# Shaping a minibinder against interleukin-1

The target is interleukin-1: MEQHQLLRYPSHHLIRDSQQMVWILKGKSLIAVPFSDNVRPVSLAIIACRDTEFYSEGKGTPFYLGIKDQNLCLCCTEIQGIPTLQLQERNIMDLYWETKGQESFLFFSSEEGSTFVFQSVSCPGWFIATSSVVGQPVTLTKERGTTENTNFYLDGEN

The starting design is an 88-residue minibinder: MSLIEFAKEIMLDRQKEKVLKATDEELEKMASRFYAFLKAIGELEGFMINLIGEELYRELEAAGATKEMIAEVAEFLKELREELRAEQ

The predicted pose of the binder on its target:
Amino acid sequence: MEQHQLLRYPSHHLIRDSQQMVWILKGKSLIAVPFSDNVRPVSLAIIACRDTEFYSEGKGTPFYLGIKDQNLCLCCTEIQGIPTLQLQERNIMDLYWETKGQESFLFFSSEEGSTFVFQSVSCPGWFIATSSVVGQPVTLTKERGTTENTNFYLDGEN
Amino acid sequence: MSLIEFAKEIMLDRQKEKVLKATDEELEKMASRFYAFLKAIGELEGFMINLIGEELYRELEAAGATKEMIAEVAEFLKELREELRAEQ
């Protein structure tokens, strides 16, 4: 009788950008909005990939990213040749248990000060971003440090 | 299951052939990746203590001796390689 290795489960976080906007789920899209009593921010589920081939010094930790309780995971998909952030119906733990890392669902996470940056594994040089304009979708960008925010605060939720 | 047994299972699940055929240089690169993996999942301390003992681990940790710790992981992989070759 075989047993699984050490059981792992996702950690959960409130995510905020540099303008303190939170993420809400609207249909199958993540939208960045200011926090208020009428806003129900998503809880971001995060679990490290167990495929050791994606680990190296200096590239950050490869994470699967999901939406708690929604069976949705963040994915980088090329649409008309352009890397695009999508939510796909997937169980984050099913991705975790795959022995081969599912590259389109992986993001390298690294720290910059007290914030985190997320780079697509499948689309190198593309980063999760929010607009400075309220109510815009969470996207991917290849240009950091302009009008889009790529640095995020993660507040733990237990 | 012990943490050493867990580490062996992780390596053998997908990388048995790679380990079996690897040169020492290739194993050293694999060790660097495995070190980063164990650190990322919060198991590095336990693994290193089981591998080299708490006293040596604390000494290396305090010195920031990452290269030396990766070298110990490489020796773990070399031992695993020898075990696999012996099974042929």
């Amino acid at each position: 009788m075989e047993q699984h290795q050490l059981l792992r489960y996702p950690s959960h976080h409130l995510i905020r950008d540099s303008q303190q906007m939170v993420w809400i789920l609207k249909g199958k899209s993540l939208i960045a909005v200011p926090f208020s009593d009428n806003v129900r921010p998503v809880s971001l589920a995060i679990i490290a990939c167990r495929d050791t081939e994606f680990y190296s010094e200096g590239k950050g930790t490869p994470f699967y990213l999901g939406i708690k309780d929604q069976n949705l995971c963040l994915c980088c998909t090329e649409i008309q040749g352009i890397p695009t952030l999508q939510l796909q119906e997937r169980n984050i733990m099913d991705l975790y248990w795959e022995t081969k890392g599912q590259e389109s669902f992986l993001f390298f996470s690294s720290e910059e000060g007290s914030t985190f940056v997320f780079q697509s594994v499948s689309c190198p040089g593309w980063f999760i971003a929010t607009s400075s304009v309220v109510g815009q979708p969470v996207t991917l960008t290849k240009e950091r440090g302009t009008t889009e925010n790529t640095n995020f605060y993660l507040d733990g939720e237990n | 299951m012990s943490l050493i047994e867990f580490a062996k299972e992780i390596m053998l699940d997908r990388q048995k052939e790679k380990v079996l055929k690897a040169t020492d240089e290739e194993l050293e690169k694999m060790a660097s990746r495995f070190y980063a993996f164990l650190k990322a999942i919060g198991e590095l301390e336990g693994f290193m203590i089981n591998l080299i003992g708490e006293e040596l681990y604390r000494e290396l940790e305090a010195a920031g001796a990452t290269k030396e710790m990766i070298a110990e992981v490489a020796e773990f992989l070399k031992e695993l390689r020898e075990e696999l070759r012996a099974e042929q």

Every structure and outcome here is a computer prediction, not a measurement of binding.

## 1. Arg14→Ser and Phe37→Arg

The binder's Arg14 forms a salt bridge with target Asp51, hydrogen-bonds to the Thr99 backbone and rests against Thr99 and Lys100. Its Phe37, in helix 3, lies against target Arg50, Thr52 and Tyr55. What happens when they become serine and arginine?

The mutant ranks worse than the starting design, and the model cannot place it reliably. Serine lacks arginine's reach and charge, while the new Arg37 might repel target Arg50. Either substitution could be responsible.

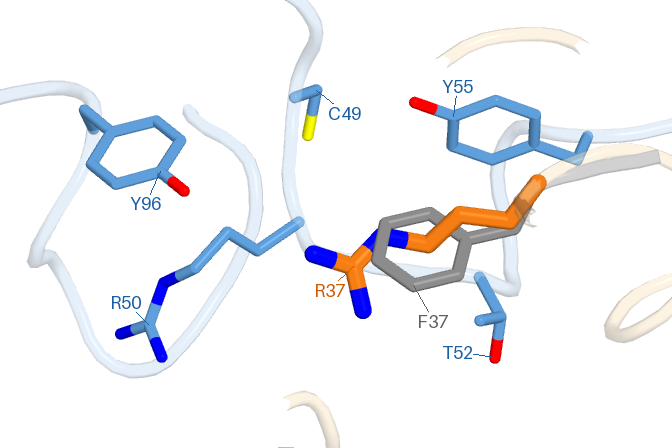
Phe37→Arg near target Arg50, Thr52 and Tyr55, with the old side chain gray, the new one orange and target residues blue. In every panel, a dashed line is a polar contact in that particular model; some don't hold up in repeat predictions, and the text doesn't count them.

## 2. Phe37→His

Can histidine take over from binder Phe37 against target Arg50, Thr52 and Tyr55?

This mutant is predicted to bind more weakly, with no dependable docking position. Histidine is flat too, but smaller and more polar, so the site probably prefers a broad nonpolar ring.

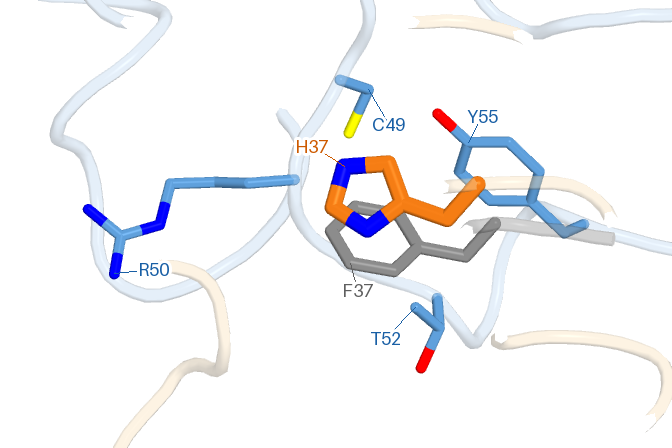
Phe37→His with target Cys49, Arg50, Thr52 and Tyr55.

## 3. Ile41→Tyr

Ile41, also in binder helix 3, hydrogen-bonds through its backbone to target Arg8. How does tyrosine fare here?

It underperforms in silico, leaving the binder's placement uncertain. Any residue supplies a backbone carbonyl, so the difficulty may lie in accommodating the larger ring.

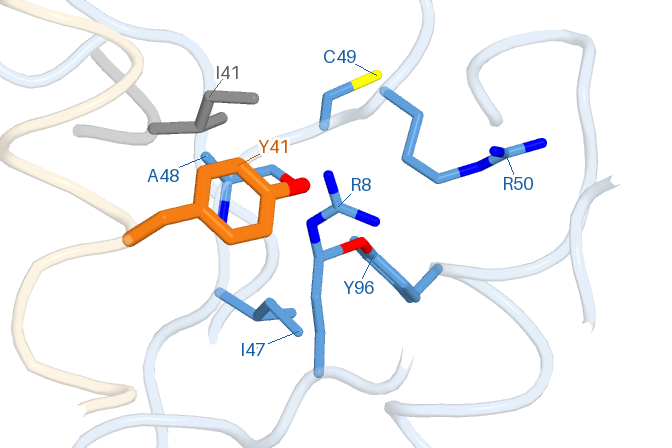
Ile41→Tyr with target residues including Arg8, Ala48 and Arg50.

## 4. Arg14→Ile and Phe37→Tyr

Binder Arg14 pairs with target Asp51, and Phe37 covers target Arg50, Thr52 and Tyr55. What if the first turns hydrophobic and the second gains a hydroxyl?

The mutant comes out far behind in the prediction, without a credible bound arrangement. Isoleucine cannot form the salt bridge, and a buried hydroxyl may lack a partner, but their effects cannot be separated. The starting design remains the current lead.

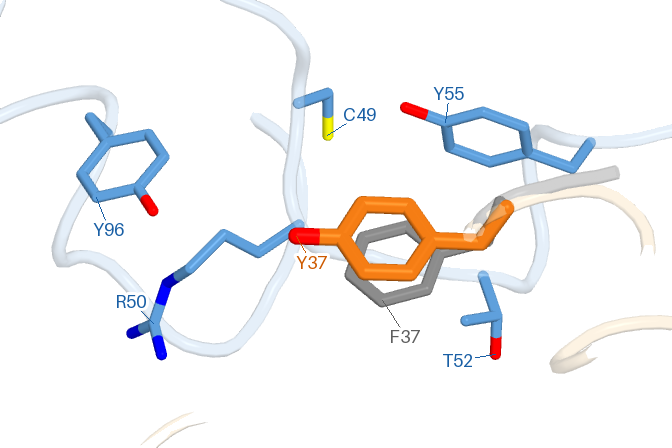
Phe37→Tyr with target residues including Arg50, Thr52 and Tyr55.

## 5. Met1→Gln

Met1, at the binder's N-terminus, only grazes target Gln3 and His4. Does a polar residue here make a difference?

The substitution is predicted to be advantageous, and this mutant becomes the current lead. Gln1 has no lasting contact with the target, so the contacts do not explain the gain.

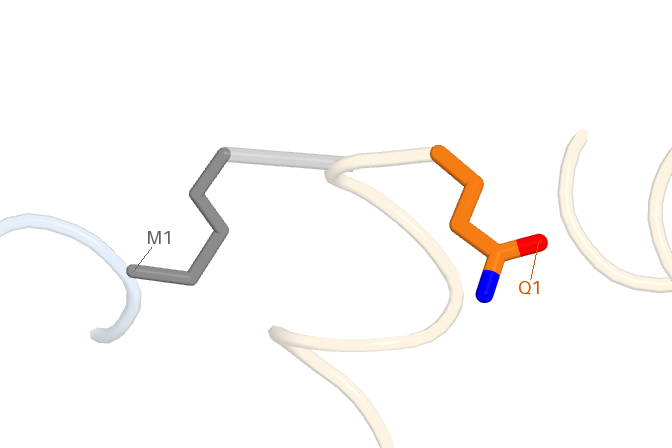
Met1→Gln, with the old binder laid onto the new pose and no target residue close enough to draw.

## 6. Met30→Phe

Met30, in binder helix 3, makes no consistent contact with the target. What does an aromatic ring do in its place?

The mutant ranks worse than the current lead. Phe30 reaches target Thr52, but the binder shifts: its Phe34 leaves Thr52, its Phe6 leaves target Leu6, and its Arg14 stops resting against target Thr99. The new contact seems to cost more than it brings.

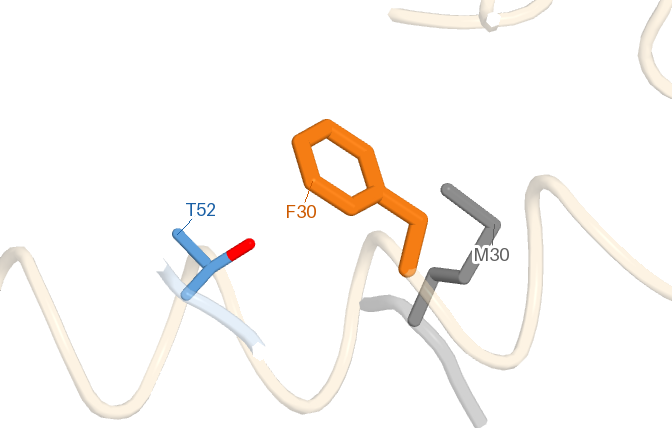
Met30→Phe beside target Thr52.

## 7. Arg33→Lys and Asn50→Glu

Binder Arg33 forms a salt bridge with target Glu53, while Asn50, in helix 4, lies off the interface. How do lysine and glutamate compare?

Together they are predicted to make the binder hold more tightly, and both pass into the current lead. Lys33 hydrogen-bonds to the backbone of target Tyr55 in place of the salt bridge, and Glu50 stays clear of the target. Lysine's slimmer charged tip may suit this loop, though neither substitution is tested alone.

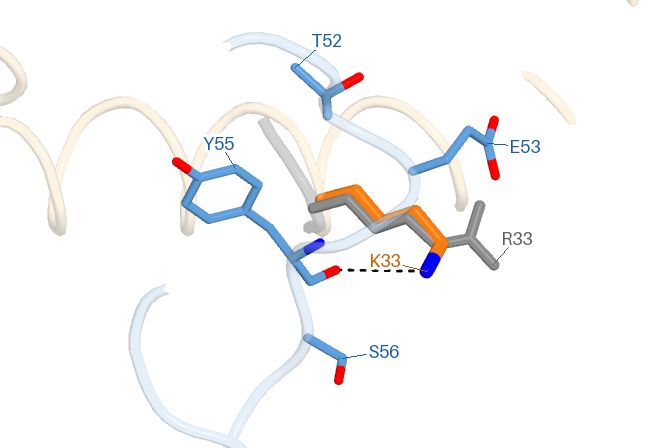
Arg33→Lys with target Thr52, Glu53, Tyr55 and Ser56.

## 8. Phe6→Trp and Lys33→Glu

In the current lead, Phe6 of helix 1 has no persistent target contact, and Lys33 bonds to the target's Tyr55 backbone. What follows from enlarging the ring and reversing the charge?

The pair underperforms in silico. Trp6 settles against target His4 and Leu6, but Glu33 merely brushes target Thr52, Glu53 and Tyr55. Glutamate cannot donate lysine's hydrogen bond and may repel Glu53, although tryptophan could share the blame.

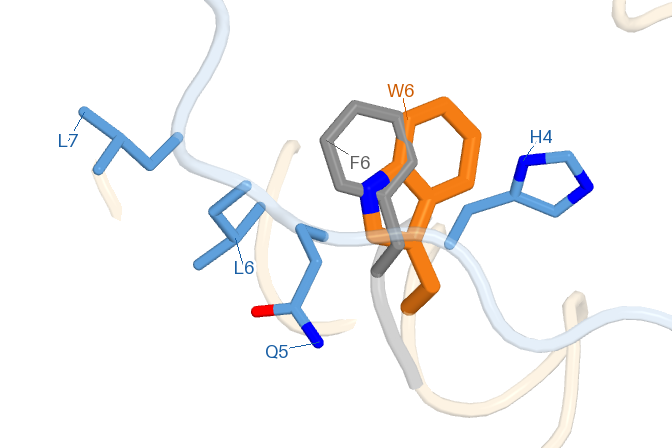
Phe6→Trp with target His4, Gln5, Leu6 and Leu7.

## 9. Glu43→Lys

Glu43, in binder helix 4, pairs with target Arg8 in the starting design but has no regular partner in the current lead. Does its charge matter?

The reversal is predicted to be severely damaging. Lys43 finds no partner either. Elsewhere, binder Ala36 gains contact with target Ser56, and Lys33 loses its bond to the target's Tyr55 backbone. Longer-range repulsion from Arg8 is possible, but the contacts alone do not account for so large a drop.

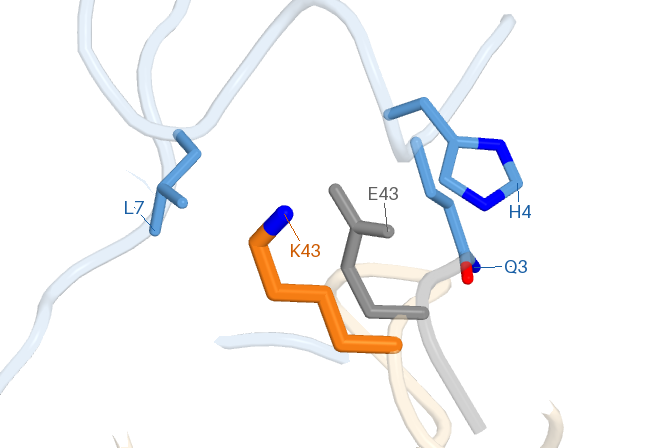
Glu43→Lys with target Gln3, His4 and Leu7.

## 10. Ile10→Val and Lys18→Ile

Binder Ile10 lightly touches target Arg50 and Thr52, and Lys18, in helix 2, forms a salt bridge with target Glu53. How do two branched hydrophobic replacements perform?

The mutant is predicted to bind more weakly. Val10 only skims Arg50, Ile18 loses touch with the target, and binder Phe34 comes away from Thr52. The missing salt bridge is the likelier cause, though the shorter valine may contribute.

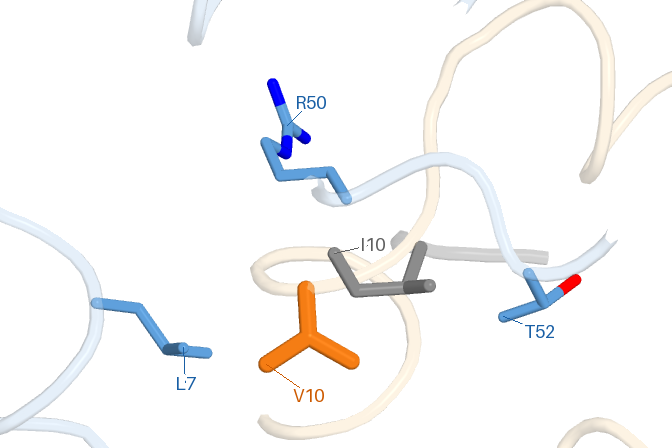
Ile10→Val with target Leu7, Arg50 and Thr52.

## 11. Lys33→Glu and Glu43→Ile

Binder Lys33 bonds to the target's Tyr55 backbone, while Glu43 has no fixed partner. What if position 33 turns acidic and position 43 loses its charge?

This combination comes out behind in the prediction. Glu33 lies against target Glu53, Ile43 remains unengaged, and binder Ala40 loses target Thr61. Both Glu33 mutants rank worse, which suggests that an acid is unwelcome beside Glu53, although each carries a second substitution.

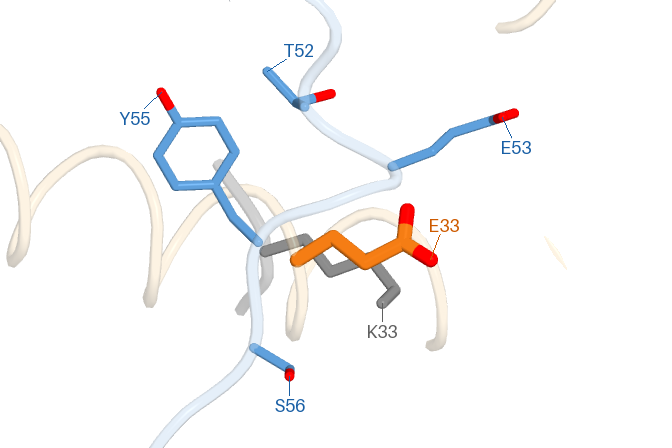
Lys33→Glu with target Thr52, Glu53, Tyr55 and Ser56.

## 12. Asp13→Tyr and Phe37→Pro

In the current lead, Asp13 forms a salt bridge with target Arg50 and touches Thr99, while Phe37 sits on target Arg50, Thr52 and Tyr55. What do tyrosine and proline do here?

The mutant ranks far worse, and no trustworthy complex emerges. Proline removes the ring and probably distorts helix 3, while tyrosine gives up the charge pairing. Both may play a part.

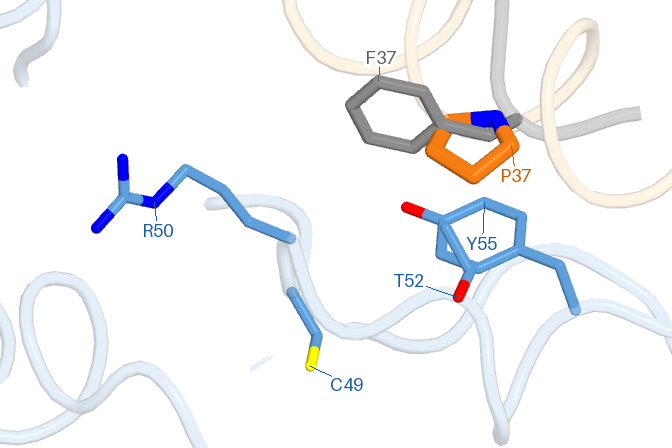
Phe37→Pro with target Cys49, Arg50, Thr52 and Tyr55.

## 13. Gln15→Glu and Ala36→Tyr

Gln15, in binder helix 2, hydrogen-bonds to target Thr52, and Ala36, in helix 3, just reaches target Tyr55. How does the interface respond to an acid and a large ring?

The mutant outperforms the current lead in silico and replaces it. Glu15 nestles against Thr52 and hydrogen-bonds to both its side chain and backbone, despite the like charge of nearby target Asp51. Tyr36 spreads across target Tyr55, Ser56 and Glu57.

The binder also shifts. Its Leu12 meets target Arg50 and Asp51, and its Lys33 meets Thr52, while Asp13 loses its salt bridge and Arg14 lies less snugly against Asp51 and Thr99. Added hydrogen bonding and broader coverage plausibly outweigh these losses, but the credit belongs to the pair.

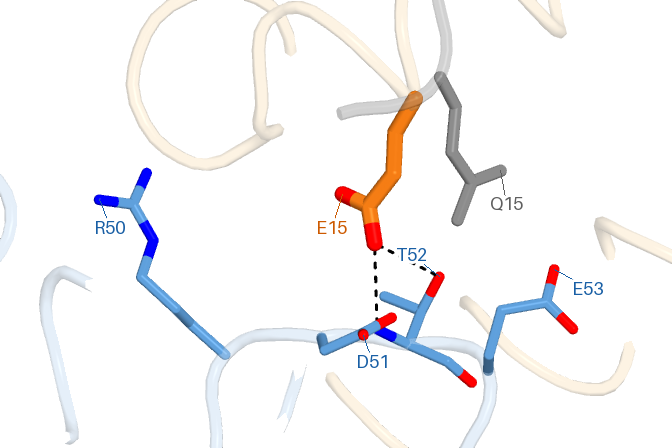
Gln15→Glu with target Arg50, Asp51, Thr52 and Glu53.

## 14. Ala40→Leu

Ala40, in binder helix 3, fits against target Tyr55 and Thr61. What does a larger hydrophobic side chain do there?

The mutant is predicted to bind much more weakly. Leu40 keeps the same partners, binder Glu9 gains a salt bridge with target Arg8, and binder Ile41 reaches Tyr55. These contacts do not explain the drop, though leucine may crowd a space sized for a methyl group.

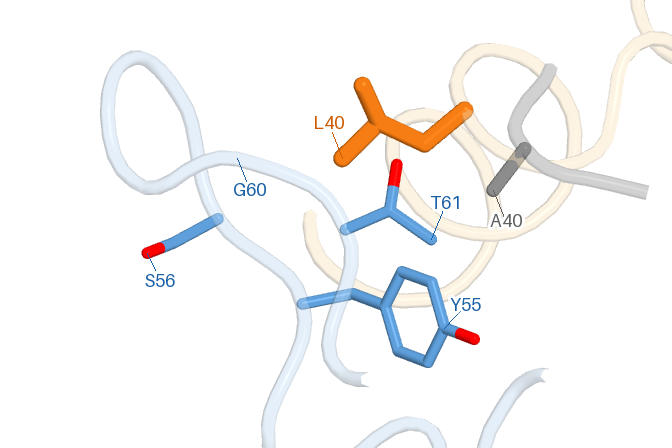
Ala40→Leu with target Tyr55, Ser56, Gly60 and Thr61.

## 15. Glu9→Gln and Lys33→Arg

Binder Glu9 grazes target Leu6 and Arg50. Lys33 now rests on target Thr52 and Glu53 and hydrogen-bonds to the Glu53 backbone. How do two conservative substitutions fare?

They are predicted to be strongly damaging. Gln9 disengages, and Arg33 keeps only its contact with Glu53. As the binder shifts, its Leu3 meets target His4, Asp13 regains target Arg50 and Arg14 settles against Asp51. However, Leu12 loses its contacts and Glu15 its bond to the Thr52 backbone. The pair seems to undo part of the current lead's fit, with neither substitution singled out.

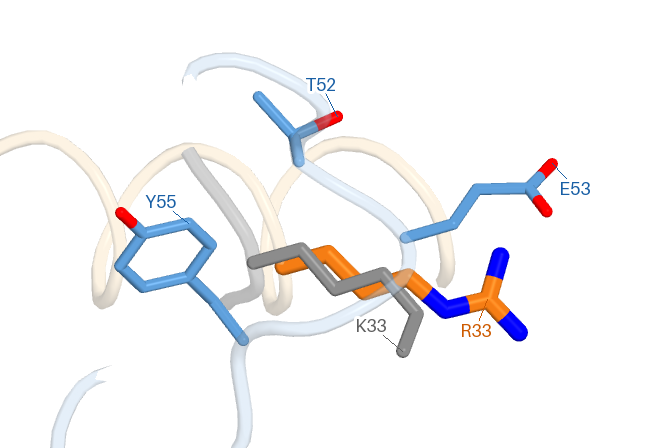
Lys33→Arg with target Thr52, Glu53 and Tyr55.

## 16. Glu43→Asp

Binder Glu43 still has no stable target contact. What does shortening it while keeping its charge do?

The substitution is predicted to be tolerated, ranking about level with the current lead, which stays in place. Asp43 brushes target Gln3, and binder Tyr36 loses contact with target Tyr55. Set beside the lysine and isoleucine mutants, this suggests that charge matters more than length here.

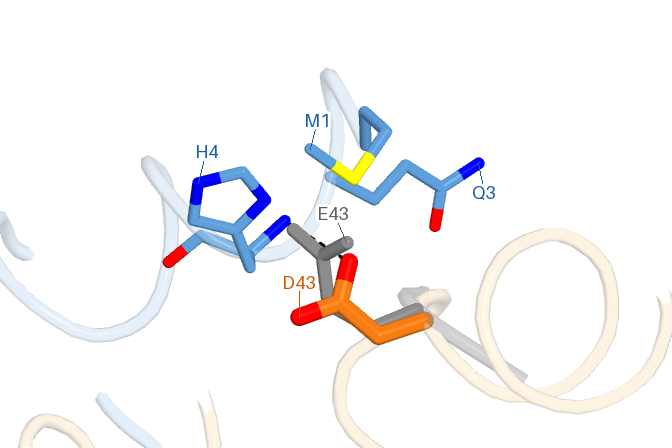
Glu43→Asp with target Met1, Gln3 and His4.

## 17. Phe37→His and Gly46→Glu

Binder Phe37 still lies against target Arg50, Thr52 and Tyr55, and Gly46, in helix 4, is away from the interface. How do histidine and glutamate perform in this lead?

The mutant ranks worse. His37 keeps all of phenylalanine's partners and Glu46 skims target Met1, but binder Lys33 no longer rests against target Glu53. As in mutant 2, the more polar ring probably fits less well, although Glu46 may contribute.

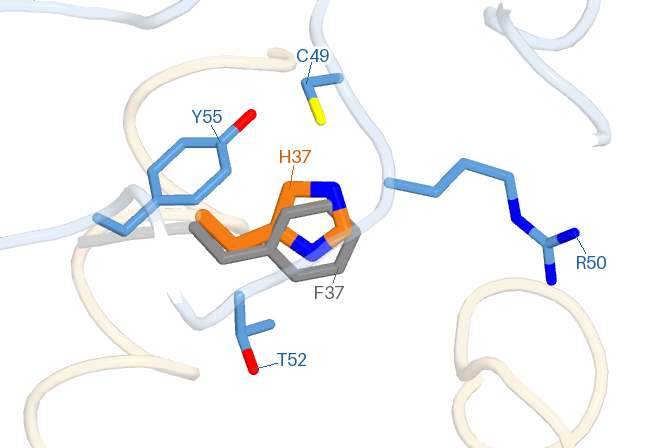
Phe37→His with target Cys49, Arg50, Thr52 and Tyr55.

## What this target wants

The best design is mutant 13, which carries Met1→Gln, Gln15→Glu, Arg33→Lys, Ala36→Tyr and Asn50→Glu. It ranks far better than the starting design, and its interface is predicted with confidence.

Its sequence is: QSLIEFAKEIMLDREKEKVLKATDEELEKMASKFYYFLKAIGELEGFMIELIGEELYRELEAAGATKEMIAEVAEFLKELREELRAEQ

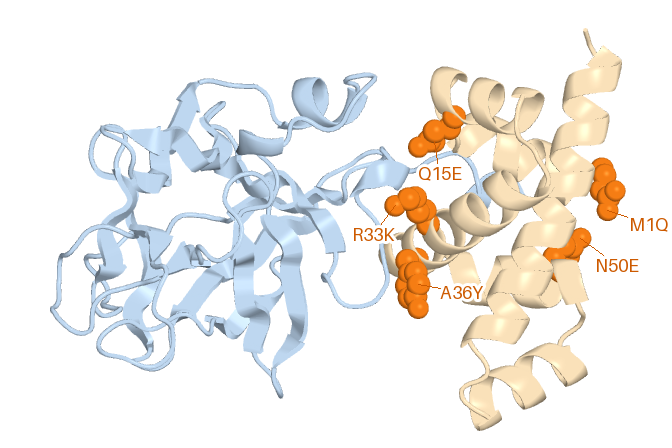
The whole final complex, with the target pale blue, the binder pale orange and side chains that differ from the start as orange spheres.

The predictions favor a binder centered on the target stretch from Arg50 to Glu57. Helix 3 supplies a nonpolar ring, Phe37, against target Arg50, Thr52 and Tyr55, and a small side chain, Ala40, against target Tyr55 and Thr61. Its Tyr36 extends coverage to target Ser56 and Glu57, and its Lys33 engages target Thr52 and Glu53.

Helix 2 provides polar contacts: positively charged Arg14 and Lys18 for target Asp51 and Glu53, and the hydrogen-bond acceptor Glu15 for target Thr52. Nearby, the binder's hydrophobic Ile10 covers target Leu6, and its Leu12 covers target Arg50 and Asp51. Support for the choices at binder positions 14, 15, 18, 33 and 36 comes only from paired substitutions.

The predictions also favor keeping an acid at binder position 43. They argue against extra bulk at positions 30, 40 and 41, polar residues or proline at 37, and, more tentatively, an acid at 33 or loss of the positive charges at 14 and 18.